Engineer: An exposed phenylalanine sits on one strand of this site, with arginines nearby. The target is a single-stranded DNA-binding protein from Flavobacteriales: MKNKVQLIGYVGQDPEFRNFENEVSRLKCSIATHDRVKNAEGAYEDRTVWHNVVMFNKLASRASKILKRGDLCAIEGSLSYYSYTNTEQQSVNRTDVVARDFAYLGNASAKEPKSVEETA

The starting nanobody is: QVQLQESGGGLVQPGGSLRLSCAASGSTSDINMMGWYRQAPGKQREPVAISFGGDVIFYAEPVKGRFTISRDNAQNKVYLQMNSLKPEDTAVYYCWLYDEHRDEHSWGQGTQVTVSS

The two are predicted to dock like this:
Amino acid sequence: MKNKVQLIGYVGQDPEFRNFENEVSRLKCSIATHDRVKNAEGAYEDRTVWHNVVMFNKLASRASKILKRGDLCAIEGSLSYYSYTNTEQQSVNRTDVVARDFAYLGNASAKEPKSVEETA
Amino acid sequence: QVQLQESGGGLVQPGGSLRLSCAASGSTSDINMMGWYRQAPGKQREPVAISFGGDVIFYAEPVKGRFTISRDNAQNKVYLQMNSLKPEDTAVYYCWLYDEHRDEHSWGQGTQVTVSS
Repeated sequence: MKNKVQLIGYVGQDPEFRNFENEVSRLKCSIATHDRVKNAEGAYEDRTVWHNVVMFNKLASRASKILKRGDLCAIEGSLSYYSYTNTEQQSVNRTDVVARDFAYLGNASAKEPKSVEETA
Repeated sequence: QVQLQESGGGLVQPGGSLRLSCAASGSTSDINMMGWYRQAPGKQREPVAISFGGDVIFYAEPVKGRFTISRDNAQNKVYLQMNSLKPEDTAVYYCWLYDEHRDEHSWGQGTQVTVSS
């Protein structure tokens, strides 16, 4: 496999699902991943990276019924690069993760870290 | 809006090949999804092959391994190479695109493909 991406992260907003003619469909969503990175002073801090994720057809239809804003999920897919010219004649570059599979890993309200911290 | 012009349909014997072409013209900034649907008599129009942008391609199960979609983004064209044609491939084939910036679909007028012994 020459182009593979795995993401584990949180859905940023409710996924956008569009149904086209006869079972052709597309779901778009954003996924936040969190990394710990070293700053210039050598201390670790959290950094959030947002990823554009797209799914098609049966996978998209299933994801539209399962994934909601705040859910923890895993995405397996590949990188897709493209550019387009918008209606204002500006070149826009996009990078998408095209999902081949996803897994629901939990509800944000059911697994909120603040609940764990408060009880600990 | 976007106008689509198809070509390449015709009559062919089983096992034969045809190549369909579709040119998109009109007011487009960029085209994210292009492809082919088909409609056989008495049936609903169904997807055949769709390029979702980049290198992501959908093929309907009956045509996998026999049909190949390709696109020329510089010329806004999409092609369908149809090999090993079968009588059940007989249909009107429609070029289709979705313009994401306008949230609009466009359909070609259709080209007849007939596979008959």

Where does it sit?

Analyst: All structures and outcomes here come from computation, not experiment. Numbering is sequential along each chain, not by antibody convention. The binder's Met33, Trp96 and Tyr98 gather around that phenylalanine, the target's Phe20. CDR3 carboxylates pair with target Arg18, Arg26 and Lys28, while the framework holds target Glu21.

Engineer: Any binding penalty from a mutant with Asp30Ser and Tyr98Gly?

Analyst: Yes, a large predicted one. CDR1's Asp30 rests on target Tyr84 and CDR3's Tyr98 on target Phe20, but the mutant finds no reliable pose. Losing the ring may matter, though the edits can't be separated.

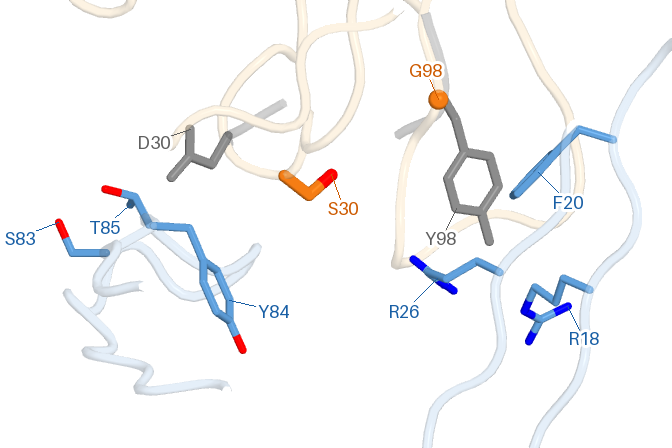
Asp30Ser and Tyr98Gly, overlaid on the earlier pose near target Phe20 and Tyr84, with old side chains gray, new ones orange and target residues blue. Each close-up shows one of several predicted models, with close polar atoms joined by dashes; the description keeps to bonds found in a majority of the models.

Engineer: If the binder carries Met33Leu and Gly54Pro, does binding get stronger?

Analyst: No, it is predicted to weaken. In CDR1, leucine keeps methionine's contact with target Phe20. In CDR2, glycine's faint touch on target Ser80 disappears, and Ile50 leaves target Val24. Proline may constrain that loop, but either edit could be responsible.

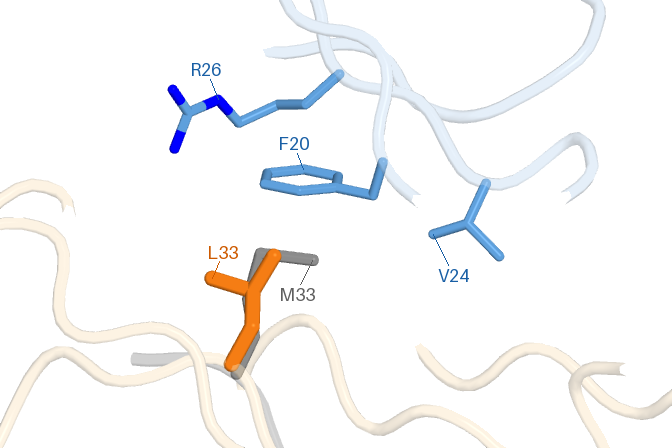
Met33Leu beside target Phe20, Val24 and Arg26.

Engineer: Is Phe52Leu with Tyr98Asp an upgrade?

Analyst: No, a steep predicted downgrade. CDR2's Phe52 lies against target Val24 and Phe56, and binder Tyr98 against target Phe20. With both rings gone, no convincing pose emerges, perhaps because two nonpolar patches suffer together.

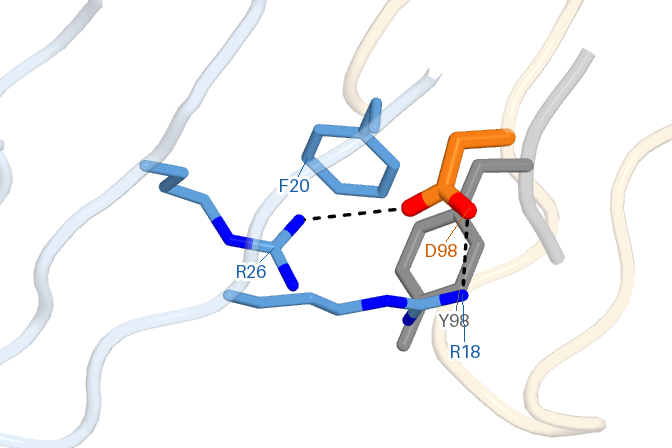
Tyr98Asp near target Arg18, Phe20 and Arg26.

Engineer: Would a His101Leu mutant outcompete the starting design?

Analyst: Yes, the predictions say it would. This CDR3 histidine only grazes target Thr85 and Thr87, whereas leucine settles against target Tyr84 and Asn86. A nonpolar side chain probably suits that aromatic surface better. Binder Met33 also gains target Arg26, although Asp30 and Ile50 lose contacts. This becomes the current lead, and further edits build on it.

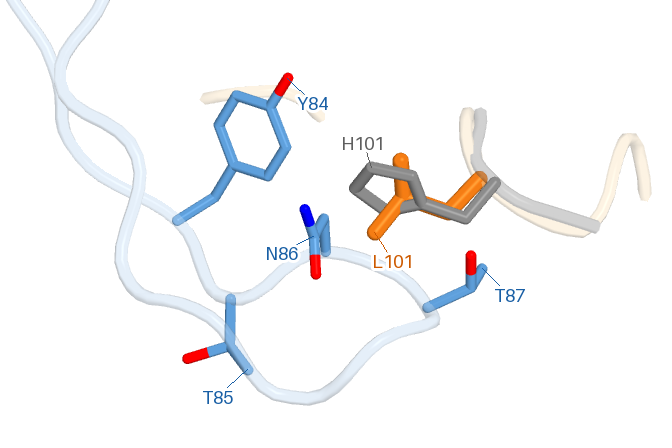
His101Leu beside target Tyr84, Thr85, Asn86 and Thr87.

Engineer: Do Ser29Gly and Asp103Gly carry a penalty?

Analyst: Yes, a heavy one in the model. Position 29 in CDR1 merely brushes the target either way, but CDR3's Asp103 gives up its salt bridge to target Arg18. That is the likelier cause, though two new glycines could also loosen the loops.

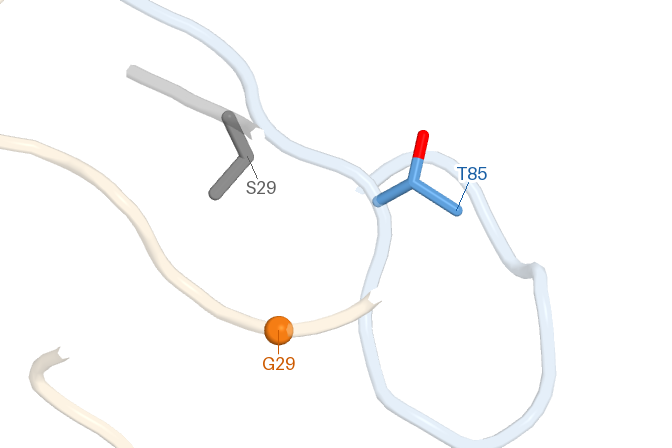
Ser29Gly near target Thr85, with the old binder overlaid on the new pose.

Engineer: Would Ile31Leu strengthen binding?

Analyst: No, predicted binding weakens. Both isomers lie against target Tyr82 and Tyr84 from CDR1, so the contacts don't explain it.

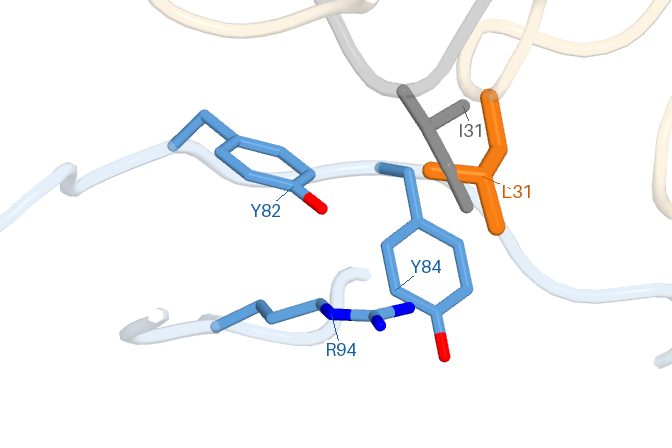
Ile31Leu beside target Tyr82, Tyr84 and Arg94.

Engineer: Is Ser29Lys an upgrade?

Analyst: No, a predicted downgrade. The binder's serine skims target Tyr84, and lysine only skims target Thr85. It finds no acidic partner, and extra positive charge may be unwelcome at this basic site.

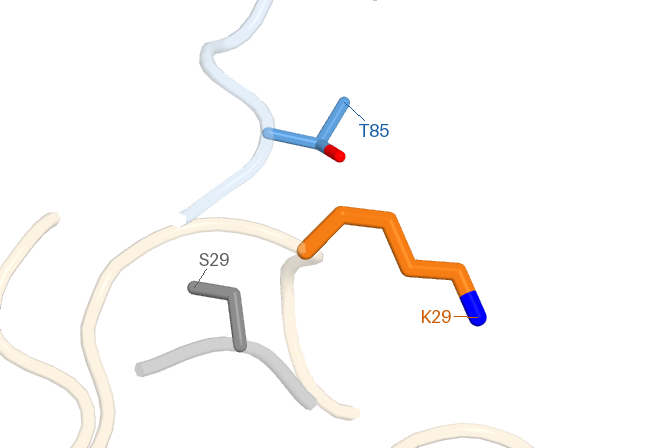
Ser29Lys near target Thr85, with the old binder overlaid on the new pose.

Engineer: Would Trp96Ala outcompete the current lead?

Analyst: No, it is expected to lose badly. This CDR3 tryptophan presses on target Phe20, and with alanine there is no dependable pose. A methyl group presumably cannot replace the broad indole surface, which may also support the binder's own loop.

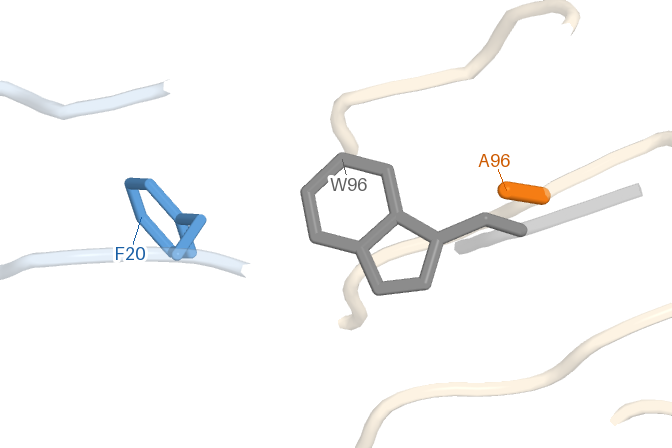
Trp96Ala next to target Phe20.

Engineer: Any penalty from Met33Leu alone?

Analyst: Yes, a large computed penalty. Methionine reaches target Phe20 and Arg26, while leucine keeps only Phe20, and binder Ile31 slips off target Tyr82. In this pose, the longer, flexible chain seems to fit better.

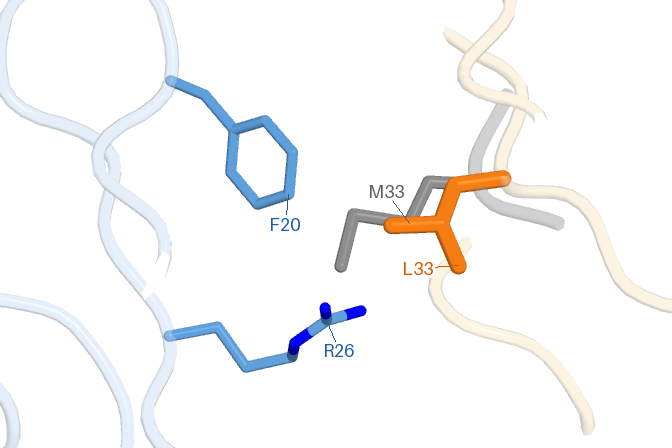
Met33Leu near target Phe20 and Arg26, with the old binder overlaid on the new pose.

Engineer: If the binder carries Ile31Met, does it bind more tightly?

Analyst: No, more weakly in the model. Methionine keeps target Tyr82 and Tyr84 and adds Arg94, but binder Met33 loses target Arg26. The extra reach may come at its neighbor's expense.

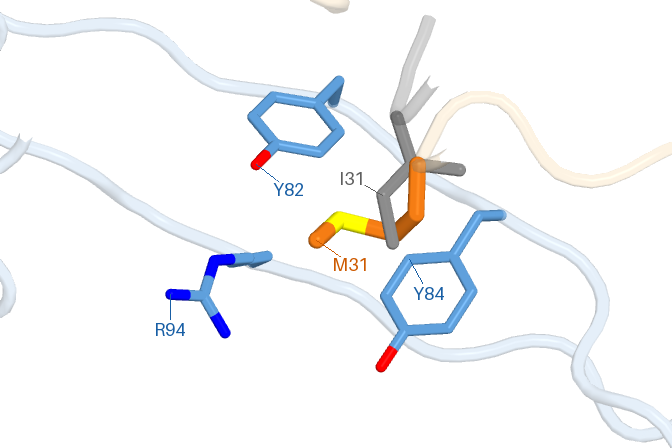
Ile31Met beside target Tyr82, Tyr84 and Arg94.

Engineer: Is Leu101Ser an upgrade?

Analyst: No, a modelled downgrade. Serine gives up leucine's hold on target Tyr84 and Asn86 and hardly reaches Thr87. Binder Ile31 also leaves both target tyrosines. A small polar group apparently cannot cover this patch.

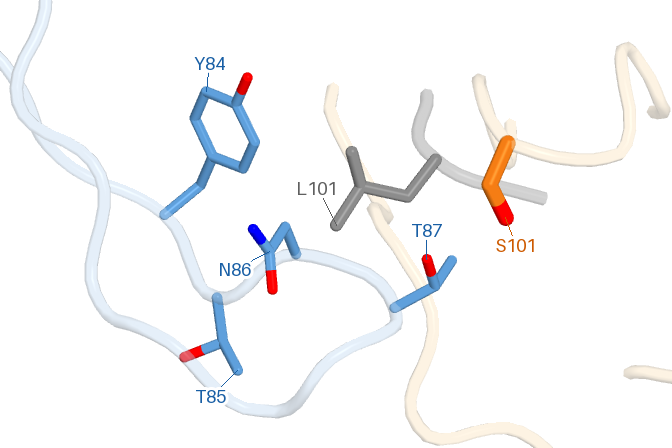
Leu101Ser beside target Tyr84, Thr85, Asn86 and Thr87.

Engineer: Would Gly54Thr beat the current lead?

Analyst: No, it is predicted to lose by a wide margin. Either residue just grazes target Ser80, so contacts offer little explanation. CDR2 may need a backbone shape that glycine allows, which would also fit the proline mutant.

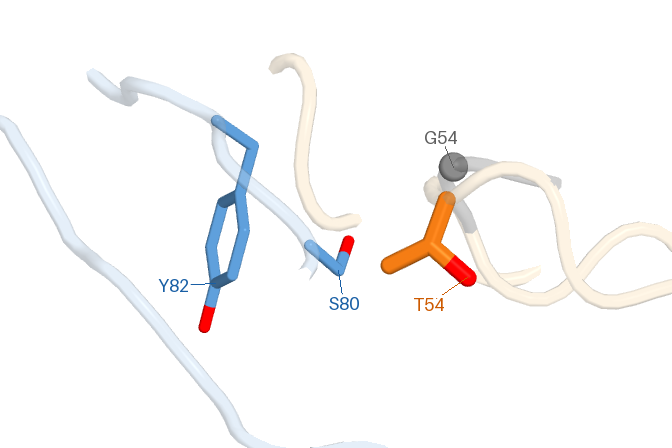
Gly54Thr near target Ser80 and Tyr82.

Engineer: Is there a cost to Ile31Leu with Leu101Phe?

Analyst: Yes, a predicted cost. Binder Leu31 keeps target Tyr82 and Tyr84, but Phe101 makes no stable contact where leucine meets target Tyr84 and Asn86. The ring may fit poorly, though Ile31Leu is already unfavorable alone.

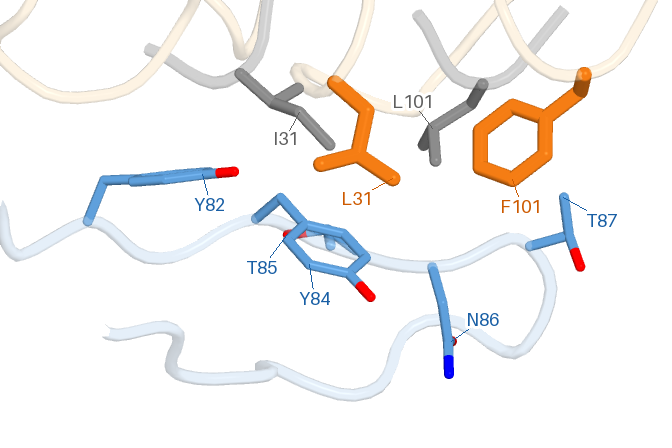
Ile31Leu and Leu101Phe near target Tyr82, Tyr84 and Asn86.

Engineer: Would Asp30Tyr make binding stronger?

Analyst: No, computed binding weakens. In the current lead, the aspartate touches target Tyr82. Tyrosine spreads across Tyr82, Tyr84 and Arg94, but binder Ile31 loses both tyrosines and Met33 loses target Arg26. The ring seems to displace its neighbors.

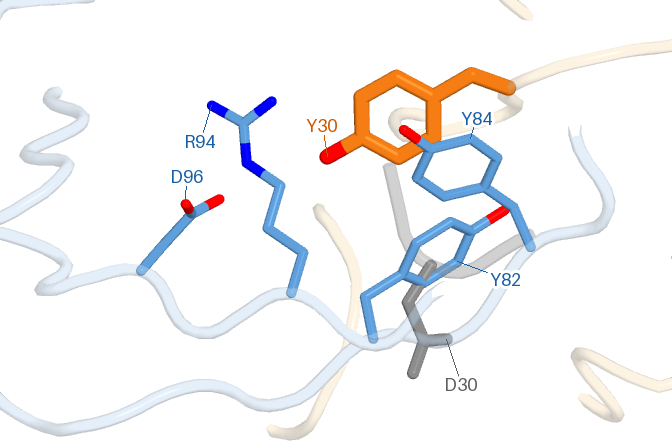
Asp30Tyr near target Tyr82, Tyr84 and Arg94, with the old binder overlaid on the new pose.

Engineer: Is Ile31Gly an upgrade?

Analyst: No, a predicted downgrade. Isoleucine's packing on target Tyr82 and Tyr84 dwindles to faint touches on Tyr82 and Ser83, and binder Met33 leaves target Arg26. This pose appears to favor isoleucine's bulk and shape.

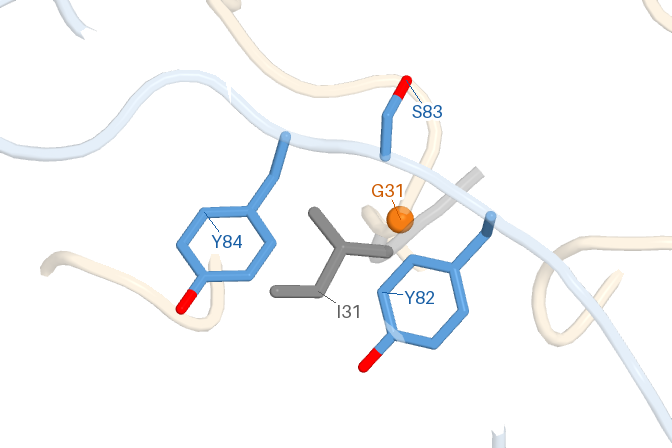
Ile31Gly beside target Tyr82, Ser83 and Tyr84.

Engineer: Would Phe58Val with Tyr98Asp outcompete the current lead?

Analyst: No, it is expected to lose. CDR2's position 58 barely reaches target Asn57 either way. Binder Asp98 trades tyrosine's hydrogen bond to target Arg18 for salt bridges to Arg18 and Arg26, still touching Phe20, while binder His105 leaves Phe20. Exposed charge pairs may not repay lost aromatic surface, but the valine could contribute too.

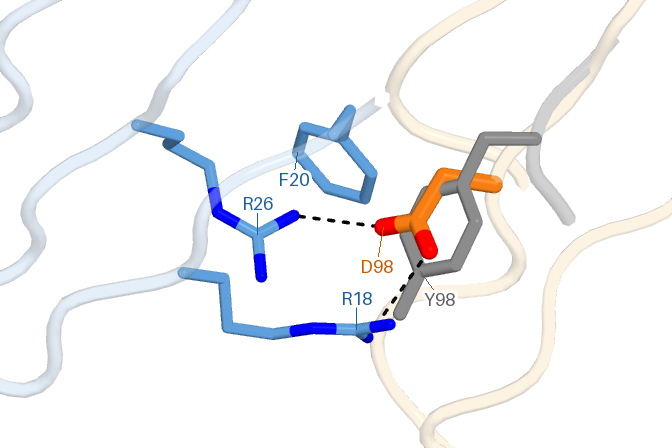
Tyr98Asp among target Arg18, Phe20 and Arg26.

Engineer: Any penalty from Phe52Tyr with His105Ser?

Analyst: None; it's a predicted bonus, and the pose shifts. Binder Phe52 contacts target Val24, Phe56 and Asn57. Tyrosine instead lies against Val54, Phe56, Asp96 and Val98 and hydrogen-bonds to Asp96, plausibly giving its hydroxyl a partner while the ring stays on nonpolar surface. In CDR3, serine largely gives up histidine's contact with target Phe20.

Binder Ile31 leaves the target's tyrosines, which Asp30 and Asn32 now cover, and Met33 gains target Phe56. Neither edit can take sole credit, and both join the current lead.

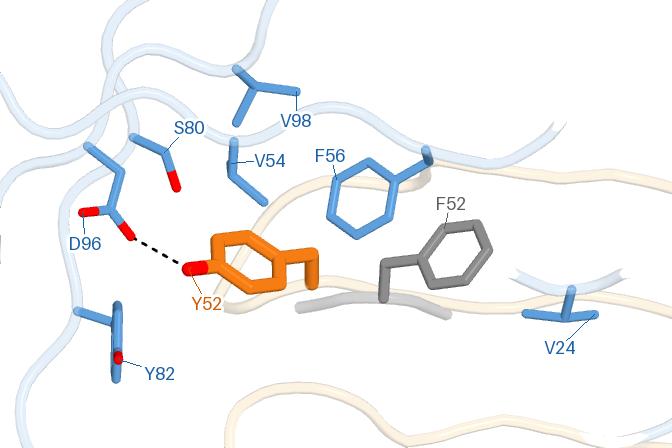
Phe52Tyr near target Val54, Phe56, Asp96 and Val98.

Engineer: If this binder carries Ile31Leu and Met33Leu, does binding get stronger?

Analyst: No, predicted binding stays about the same, so neither edit is kept. Binder position 31 now has no stable contact with either side chain. Leu33 loses target Arg26 but retains Phe20 and Phe56. The shifted pose may explain why these previously costly edits are tolerated.

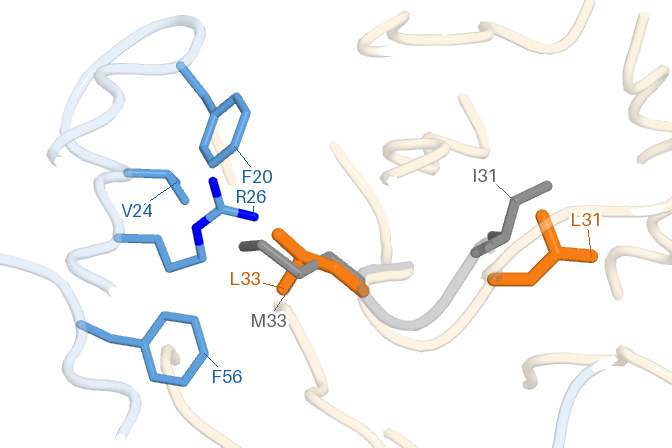
Met33Leu and Ile31Leu, shown with target Phe20, Val24, Arg26 and Phe56.

Engineer: Which design comes out best?

Analyst: The one carrying Phe52Tyr, His101Leu and His105Ser. Its predicted binding is far better than the start's, with moderate confidence in the modelled interface. Its sequence is: QVQLQESGGGLVQPGGSLRLSCAASGSTSDINMMGWYRQAPGKQREPVAISYGGDVIFYAEPVKGRFTISRDNAQNKVYLQMNSLKPEDTAVYYCWLYDELRDESSWGQGTQVTVSS

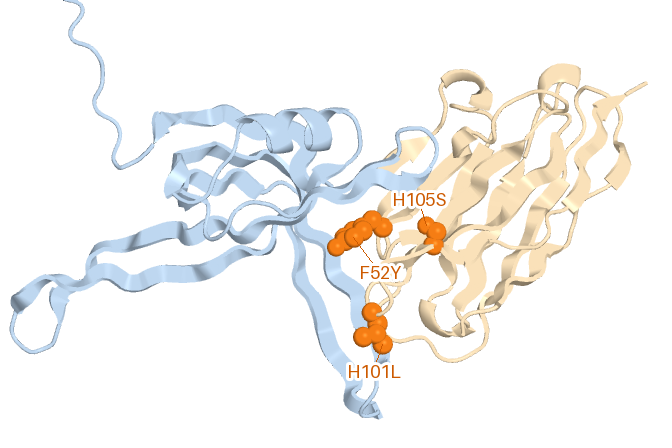
The final complex, with the target pale blue, the binder pale orange and side chains that differ from the start as orange spheres.

Engineer: So what does this target want from a binder?

Analyst: The predictions favor large nonpolar side chains around target Phe20: binder Trp96, Tyr98 and Met33. They favor keeping acids opposite the basic residues, with binder Glu100 at target Arg26 and Lys28, Asp103 at Arg18, and Asp30 at Arg94. Framework Tyr37, Arg45 and Trp107 hold target Glu21, though no edit tests them.

The preferred design also has binder Tyr52, a ring with a hydrogen-bond donor, between target Phe56 and Asp96, and keeps glycine at binder position 54. Leucine fares best at binder position 101, although its packing on target Tyr84 does not persist in the final pose.

The predictions argue against stripping rings from around Phe20, adding lysine at binder position 29, or crowding CDR1 to collect contacts. Preferences at binder positions 31 and 33 appear to depend on the pose, so they need rechecking whenever it moves.